Interviewer: Which surface does the binder cover? The target is a phage integrase N-terminal SAM-like domain-containing protein from Bacillaceae, and the binder is a nanobody.

Target: MKRTRFLTKDEQQKLNSVDKKVHYVTDWTSAMEMFLKDCEIRGLRESTSFYYVKETRMIFRYWEEQELDISPDQLTSVHITDLILYMKNKKELSPSSINIRLRAFKTVLKWLYDNKKVPINAGDGVKRRNCSMRMR

Starting nanobody: QVQLVETGGGLVQPGGSLKLSCAASGSIFLSYDNGWYRQAPGKQRELVATMNFDGGTKSEDSVKGRFTISRDNAKNTVYLQMNSLKPEDTAVYYCNASLIPFLDRDYWGQGTQVTVSS

Predicted structure:
């Protein structure tokens, strides 16, 4: 296929349409690489990158233990609710531990959504589990 | 995308030393687990040494005390220092990098030949 140096209006419009047909990211390695590259570009510290890698690896481990294959583009709020229940009931994590891990993951999910890498923000509307709710 | 390029292989006499290098693209390399593998003719690729993203290292029993994995974060480069080389160490050596190792997504270099012979 030969590339022409100059494009017609119709050719340019077709390329813009293809560019607007965003292909969502379908694997977590690619999704995390994109997120971590943005962290670097914005000048975030190395410890911040380690934090996100550490916390998200745990979530991916939980899905592996459950034999779940959930891609970034198919992730929904139901999956996040199920993840919270798994951490609470099967891993018996404290509310503060759950909140730390969820906070890290929700930051990644929001970034992916805001940058059009996934079709929905699965973490949107899923409330934190904090200690004040237990003290009631 | 991560690209890995191994260098430093060659021909060396038994008892000699070599230092392999694996240069990686992109500064996010610091967040990856790294490993060195080797494949001798007619054999399966086998693990030689690993380094976790947090800096922890491990060498396999067959090379323990002789091979050391290290990393220069400023150069985005992982090294394999190989001492007291034996003919049985003859192989193509590959570096790899993995952000989430249990999800089967690894990056591999093209390999560098190490030959230990009299």
């Amino acid at each position: 296929m030969k590339r022409t140096r100059f494009l017609t209006k119709d050719e340019q419009q077709k390329l813009n349409s293809v560019d607007k047909k965003v292909h969502y990211v379908t694997d977590w390695t690619s999704a995390m690489e994109m997120f971590l590259k943005d962290c670097e570009i914005r000048g975030l510290r190395e410890s911040t990158s380690f934090y996100y890698v550490k916390e998200t690896r745990m979530i991916f481990r939980y899905w592996e233990e459950q034999e779940l294959d959930i891609s970034p583009d198919q992730l929904t709020s139901v999956h996040i609710t199920d993840l919270i229940l798994y951490m609470k009931n099967k891993k018996e994590l404290s509310p503060s531990s759950i909140n730390i891990r969820l906070r890290a993951f929700k930051t990644v999910l929001k970034w992916l959504y805001d940058n059009k890498k996934v079709p929905i923000n699965a973490g949107d509307g899923v409330k934190r589990r904090n200690c004040s709710m237990r003290m009631r | 995308q991560v690209q890995l390029v191994e260098t430093g292989g060659g021909l060396v006499q038994p008892g000699g030393s070599l230092k392999l290098s694996c240069a990686a693209s992109g500064s996010i390399f610091l967040s990856y687990d790294n490993g060195w593998y080797r494949q001798a003719p007619g054999k399966q690729r086998e693990l030689v040494a690993t380094m976790n993203f947090d800096g922890g290292t491990k060498s396999e029993d067959s090379v323990k005390g002789r091979f050391t994995i290290s990393r220069d974060n400023a150069k985005n480069t992982v090294y394999l220092q190989m001492n007291s080389l034996k003919p049985e160490d003859t192989a193509v050596y590959y570096c790899n990098a993995s952000l989430i190792p249990f999800l089967d997504r690894d990056y591999w270099g093209q390999g560098t030949q190490v030959t230990v012979s009299s």

Designer: A mostly helical face, where hydrophobic side chains such as the target's L36, F50, V53 and F60 lie among charged ones such as E33 and R57. Numbering runs sequentially along each chain, and mutations are always the binder's. All structures and outcomes here are computed, with no experiment to confirm them.

Interviewer: How does I28T+Y32L fare, in CDR1?

Designer: I28 rests against the target's E33 and L36, and Y32 hydrogen-bonds to E33. The pair is predicted to weaken binding greatly, leaving no reliable pose. Lost packing, the lost hydroxyl or both could be responsible.

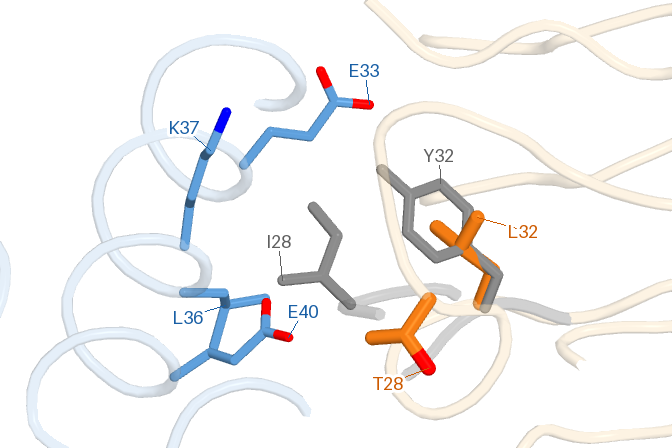
I28T+Y32L on the earlier pose near target E33 and L36, with old side chains gray, new ones orange and target residues blue. Only one of the repeated predictions is pictured each time, with dashes for its possible hydrogen bonds; the discussion ignores those that don't recur across predictions.

Interviewer: And S31Y, in the same loop?

Designer: S31 only grazes the target's L36, S49, V53 and R57. Predicted affinity increases sharply, and this becomes the working design. Tyrosine packs against target L36, S49, F50 and V53, and its backbone hydrogen-bonds to R57. The ring probably fills space that serine leaves empty.

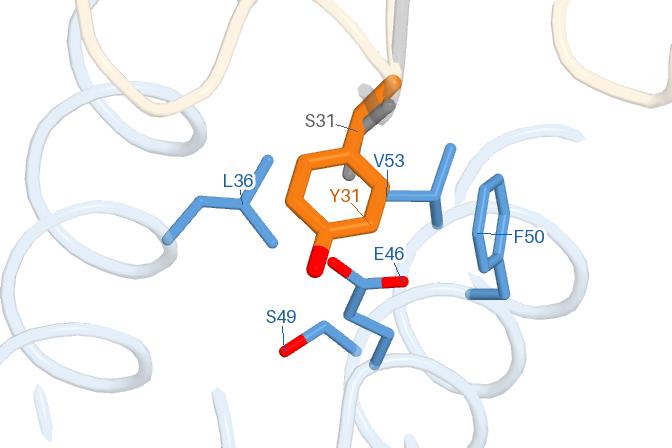
S31Y beside target L36, S49, F50 and V53.

Interviewer: What about I28L+D104Y?

Designer: I28 now touches target E33, L36 and K37, while D104 in CDR3 has no stable partner. The variant is predicted to be neutral and is set aside. Leucine keeps E33 and L36, and tyrosine finds no lasting contact either.

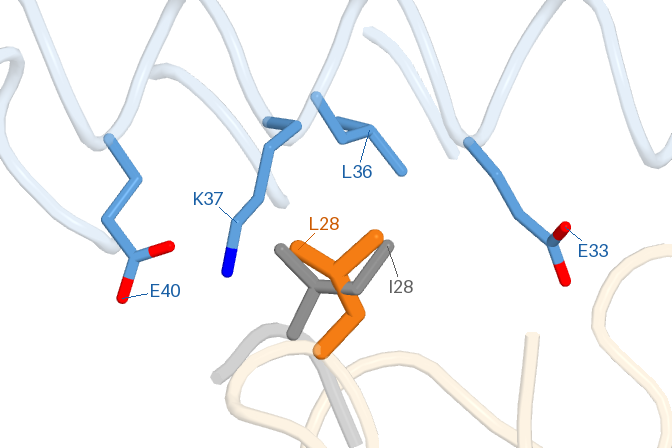
I28L near target E33, L36 and K37.

Interviewer: What does Y31H+F102Q do?

Designer: Y31 occupies the patch around target V53, and F102 in CDR3 lies against target F60, R61 and E64. The modelled interface deteriorates. Histidine keeps tyrosine's partners and adds a hydrogen bond to S49, while glutamine loses R61. Both are more polar, which may suit these patches less.

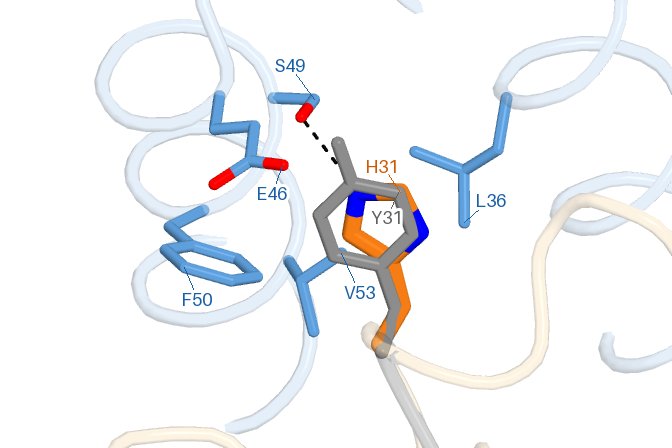
Y31H beside target L36, S49, F50 and V53.

Interviewer: And R105Q, in CDR3?

Designer: R105 forms a salt bridge with target D27 and touches T29. Predicted affinity is essentially unchanged. Glutamine contacts both without a charge, suggesting the bridge adds little.

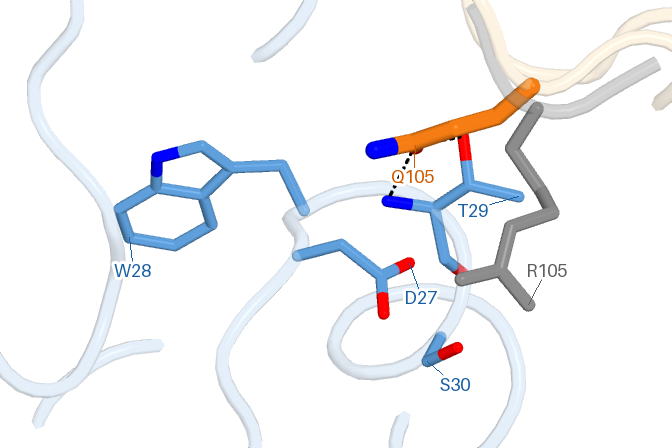
R105Q near target D27 and T29.

Interviewer: How about nearby L103R?

Designer: L103 merely brushes target W28. The mutation is predicted to be neutral. Arginine reaches target F60, bonds to the L68 backbone and pairs with D69. The cost of shedding water may offset these contacts, and the working design keeps leucine.

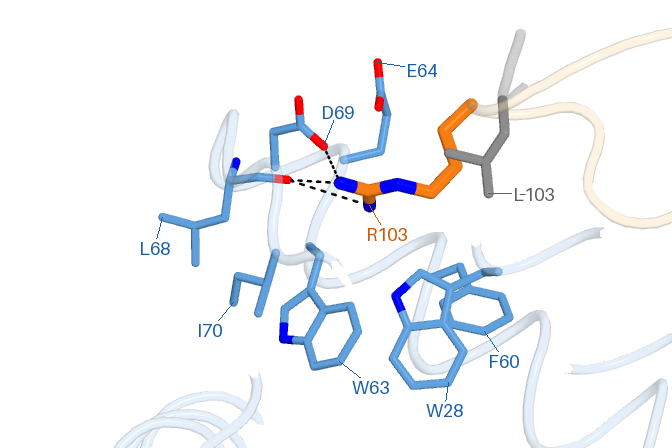
L103R near target F60, L68 and D69.

Interviewer: What happens with D33Y+L99F?

Designer: D33 in CDR1 forms a salt bridge with target R57. L99 in CDR3 packs against target M32, E33 and L36, and its backbone bonds to R57. The pair is expected to hurt badly. Tyrosine touches R57 but cannot pair with its charge, and phenylalanine trades E33 for T29 and V53. Lost charge or added bulk could explain it.

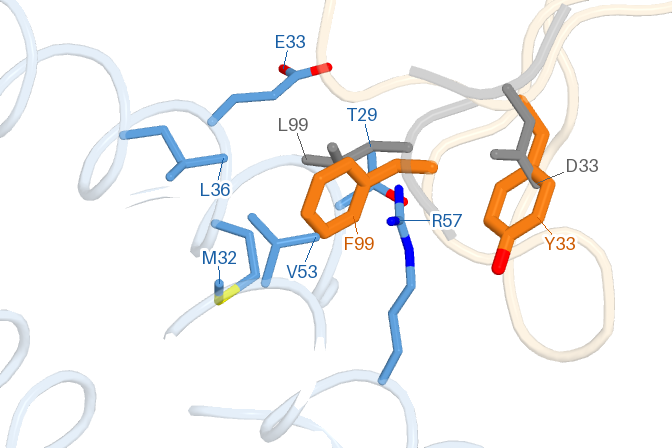
D33Y+L99F around target M32, L36, V53 and R57.

Interviewer: And Y31I+Y107H?

Designer: Y31 spans target L36, S49, F50 and V53, and Y107 in CDR3 hydrogen-bonds to target E33. Predicted affinity decreases steeply. Histidine preserves its bond, whereas isoleucine retains only L36 and F50 and loses the backbone bond to R57. That points toward position 31, without isolating it.

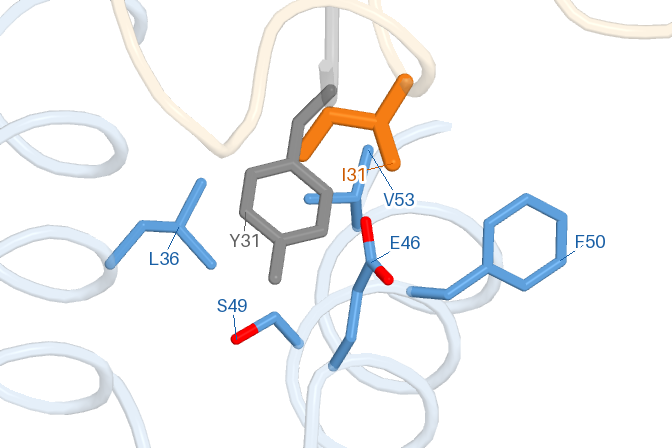
Y31I beside target L36, S49, F50 and V53.

Interviewer: What of S27P+R105T?

Designer: S27 in CDR1 hydrogen-bonds to target E40, and R105 pairs with target D27. Together the mutations are predicted to be neutral. Proline rests against E40 instead, and threonine has no regular partner, so neither polar link seems essential.

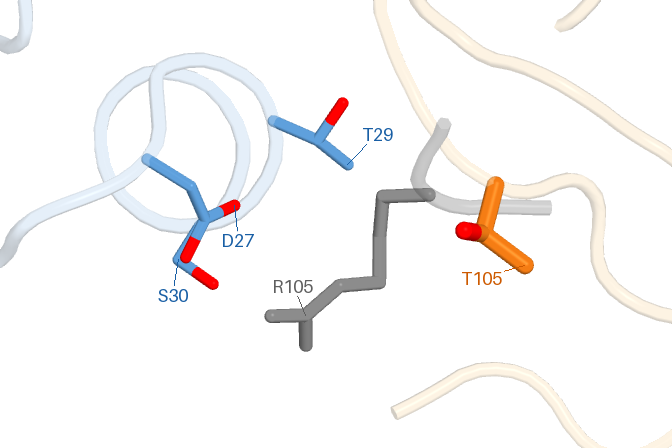
R105T near target D27, T29 and S30.

Interviewer: How does L30G+Y32A turn out?

Designer: L30 lies against target E46 and F50, and Y32 bonds to target E33. The modelled interface deteriorates severely, with no dependable pose. Both mutations strip away side chain, and glycine may loosen CDR1. This also happens with I28T+Y32L, which implicates Y32, though it never changes alone.

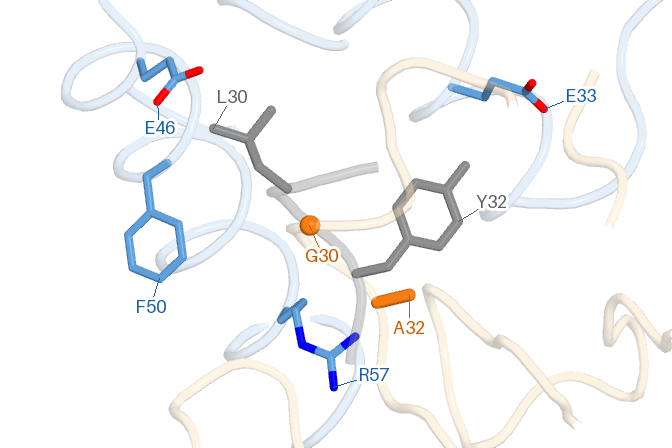
L30G+Y32A near target E33, E46 and F50.

Interviewer: And R105L?

Designer: It replaces the arginine that meets target D27 and T29. Predicted affinity holds about level. Leucine makes no persistent contact, further evidence that this position contributes little.

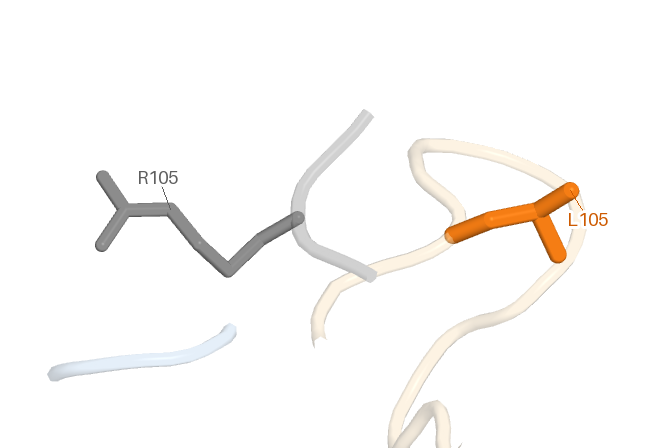
R105L with the old binder laid onto the new pose and no target residue close enough to draw.

Interviewer: What about S27A+R105K?

Designer: The originals bond to target E40 and D27, respectively. This variant is predicted to weaken binding. Lysine keeps the salt bridge and adds a bond to target S30, but alanine leaves E40, and the binder's I28 loses target E33 and L36. Since position 105 tolerates so much, a shift in CDR1 is the likelier cause.

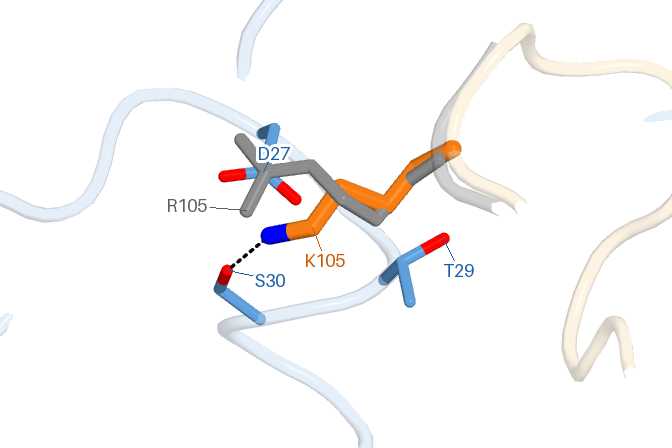
R105K near target D27, T29 and S30.

Interviewer: What does I100W do in CDR3?

Designer: I100 sits against target W28 and F60. The mutation is predicted to be deleterious. Tryptophan leaves W28 and lies against R57, F60 and R61, while the binder's L99 loses target L36 and Y31 loses its backbone bond. The ring is probably too large for isoleucine's place.

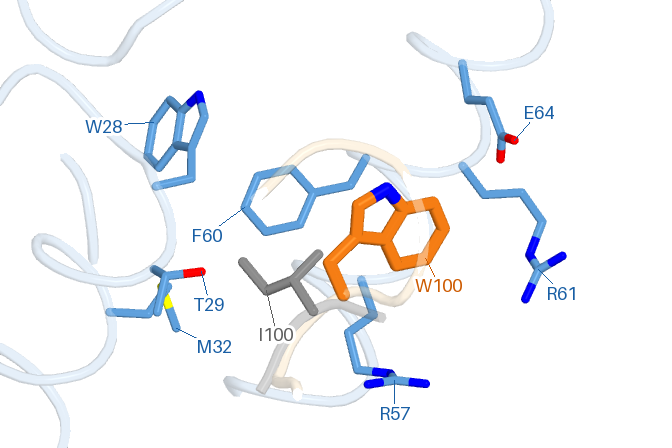
I100W among target W28, R57, F60 and R61.

Interviewer: And F53L+I100W?

Designer: The binder's F53, in CDR2, covers target F50, V53, K54 and R57, and I100 meets target W28 and F60. Predicted affinity decreases. Leucine loses V53 and tryptophan again misses W28, although the binder's D54 gains a salt bridge to target K54. I100W alone could account for the decline.

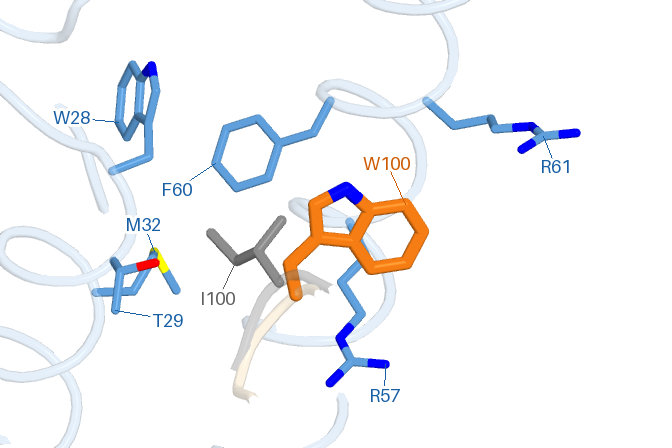
I100W near target W28, R57 and F60.

Interviewer: How does F53V fare?

Designer: It removes the ring lying across target F50, V53, K54 and R57. The modelled interface is about as good as before. Valine keeps only F50 and Y31's backbone bond disappears, while the binder's P101 picks up target R57. The contacts don't readily explain this tolerance.

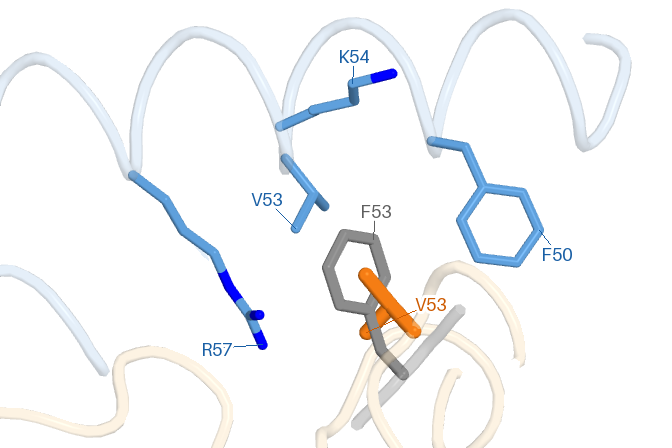
F53V near target F50, V53, K54 and R57.

Interviewer: And I28L+F102L?

Designer: I28 meets target E33, L36 and K37, and F102 meets target F60, R61 and E64. The pair is expected neither to help nor to hurt, so the working design still carries only S31Y. L28 gives up K37 and L102 retains just E64, suggesting that the ring at 102 is dispensable.

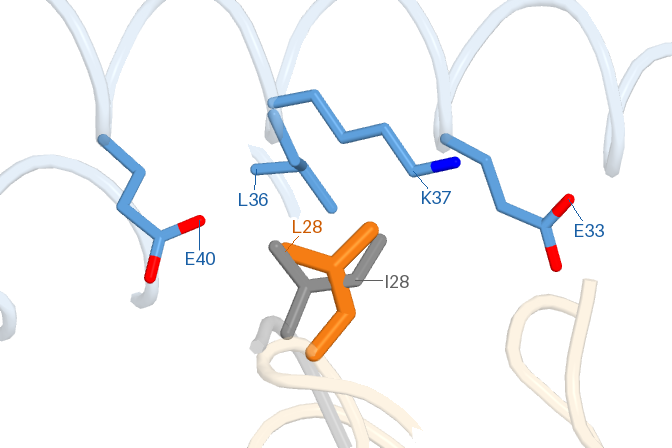
I28L beside target E33, L36 and K37.

Interviewer: What happens with I28L+D54E?

Designer: I28 has those same partners, and D54 in CDR2 has no consistent one. The variant is predicted to strengthen binding and becomes the working design. L28 keeps target E33 and L36, and E54 forms a salt bridge with target K54. Glutamate's longer reach plausibly helps, as the other I28L variants are neutral, but D54E is never tried alone.

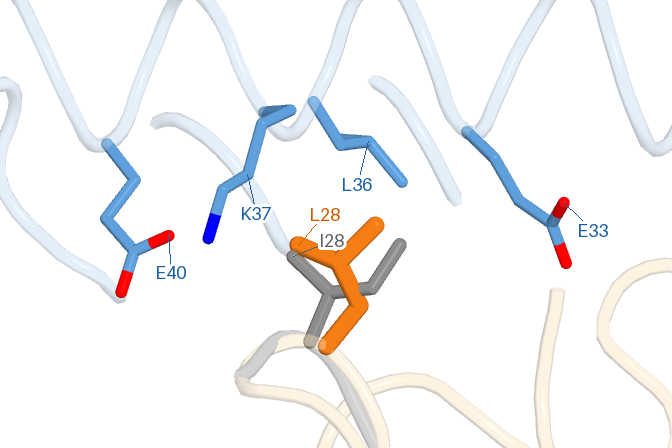
I28L near target E33, L36 and K37, with the old binder laid onto the new pose.

Interviewer: And L28M+L30Y?

Designer: L28 packs against target E33 and L36, and L30 against target E46 and F50. The pair is expected to hurt, so both leucines stay. Methionine trades E33 for K37, tyrosine keeps leucine's partners, and the binder's L99 loses target V53. These small shifts leave the cause unclear.

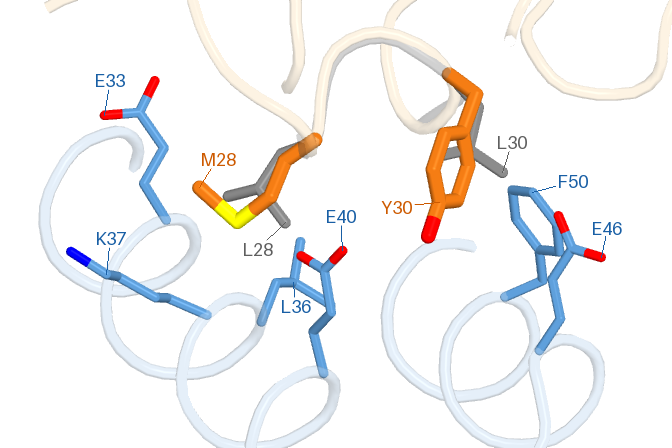
L28M+L30Y along target E33, L36, K37, E46 and F50.

Interviewer: Which design is best overall?

Designer: The one carrying I28L+S31Y+D54E, with a confidently modelled interface and predicted binding far stronger than at the start.

Final nanobody: QVQLVETGGGLVQPGGSLKLSCAASGSLFLYYDNGWYRQAPGKQRELVATMNFEGGTKSEDSVKGRFTISRDNAKNTVYLQMNSLKPEDTAVYYCNASLIPFLDRDYWGQGTQVTVSS

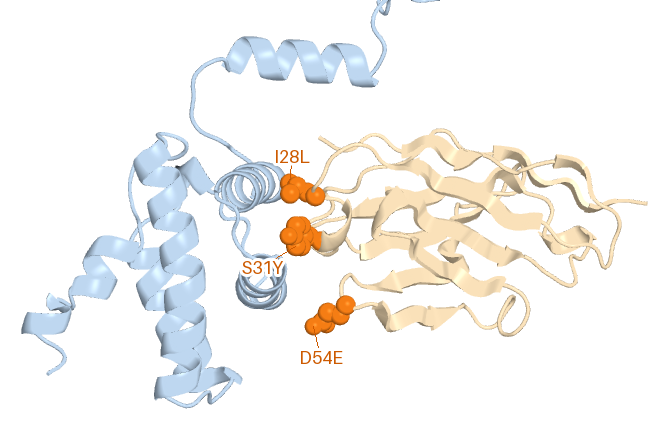
The whole final complex, with the target pale blue, the binder pale orange and side chains that differ from the start as orange spheres.

Interviewer: So what does this target want from a binder?

Designer: Most clearly, the predictions favor tyrosine at binder position 31, over target S49, F50 and V53, and isoleucine rather than tryptophan at 100, against W28 and F60. Paired mutations suggest keeping aliphatic side chains at 28, 30 and 99, tyrosine at 32 for target E33, aspartate at 33 for target R57, and glutamate at 54 for target K54.

Binder positions 53 and 103 to 105 appear more forgiving, position 102 accepts leucine, and extra polar contacts alone promise no gain. The predictions argue against trimming the CDR1 side chains at 30 to 32 or crowding the center with large rings at 99 and 100.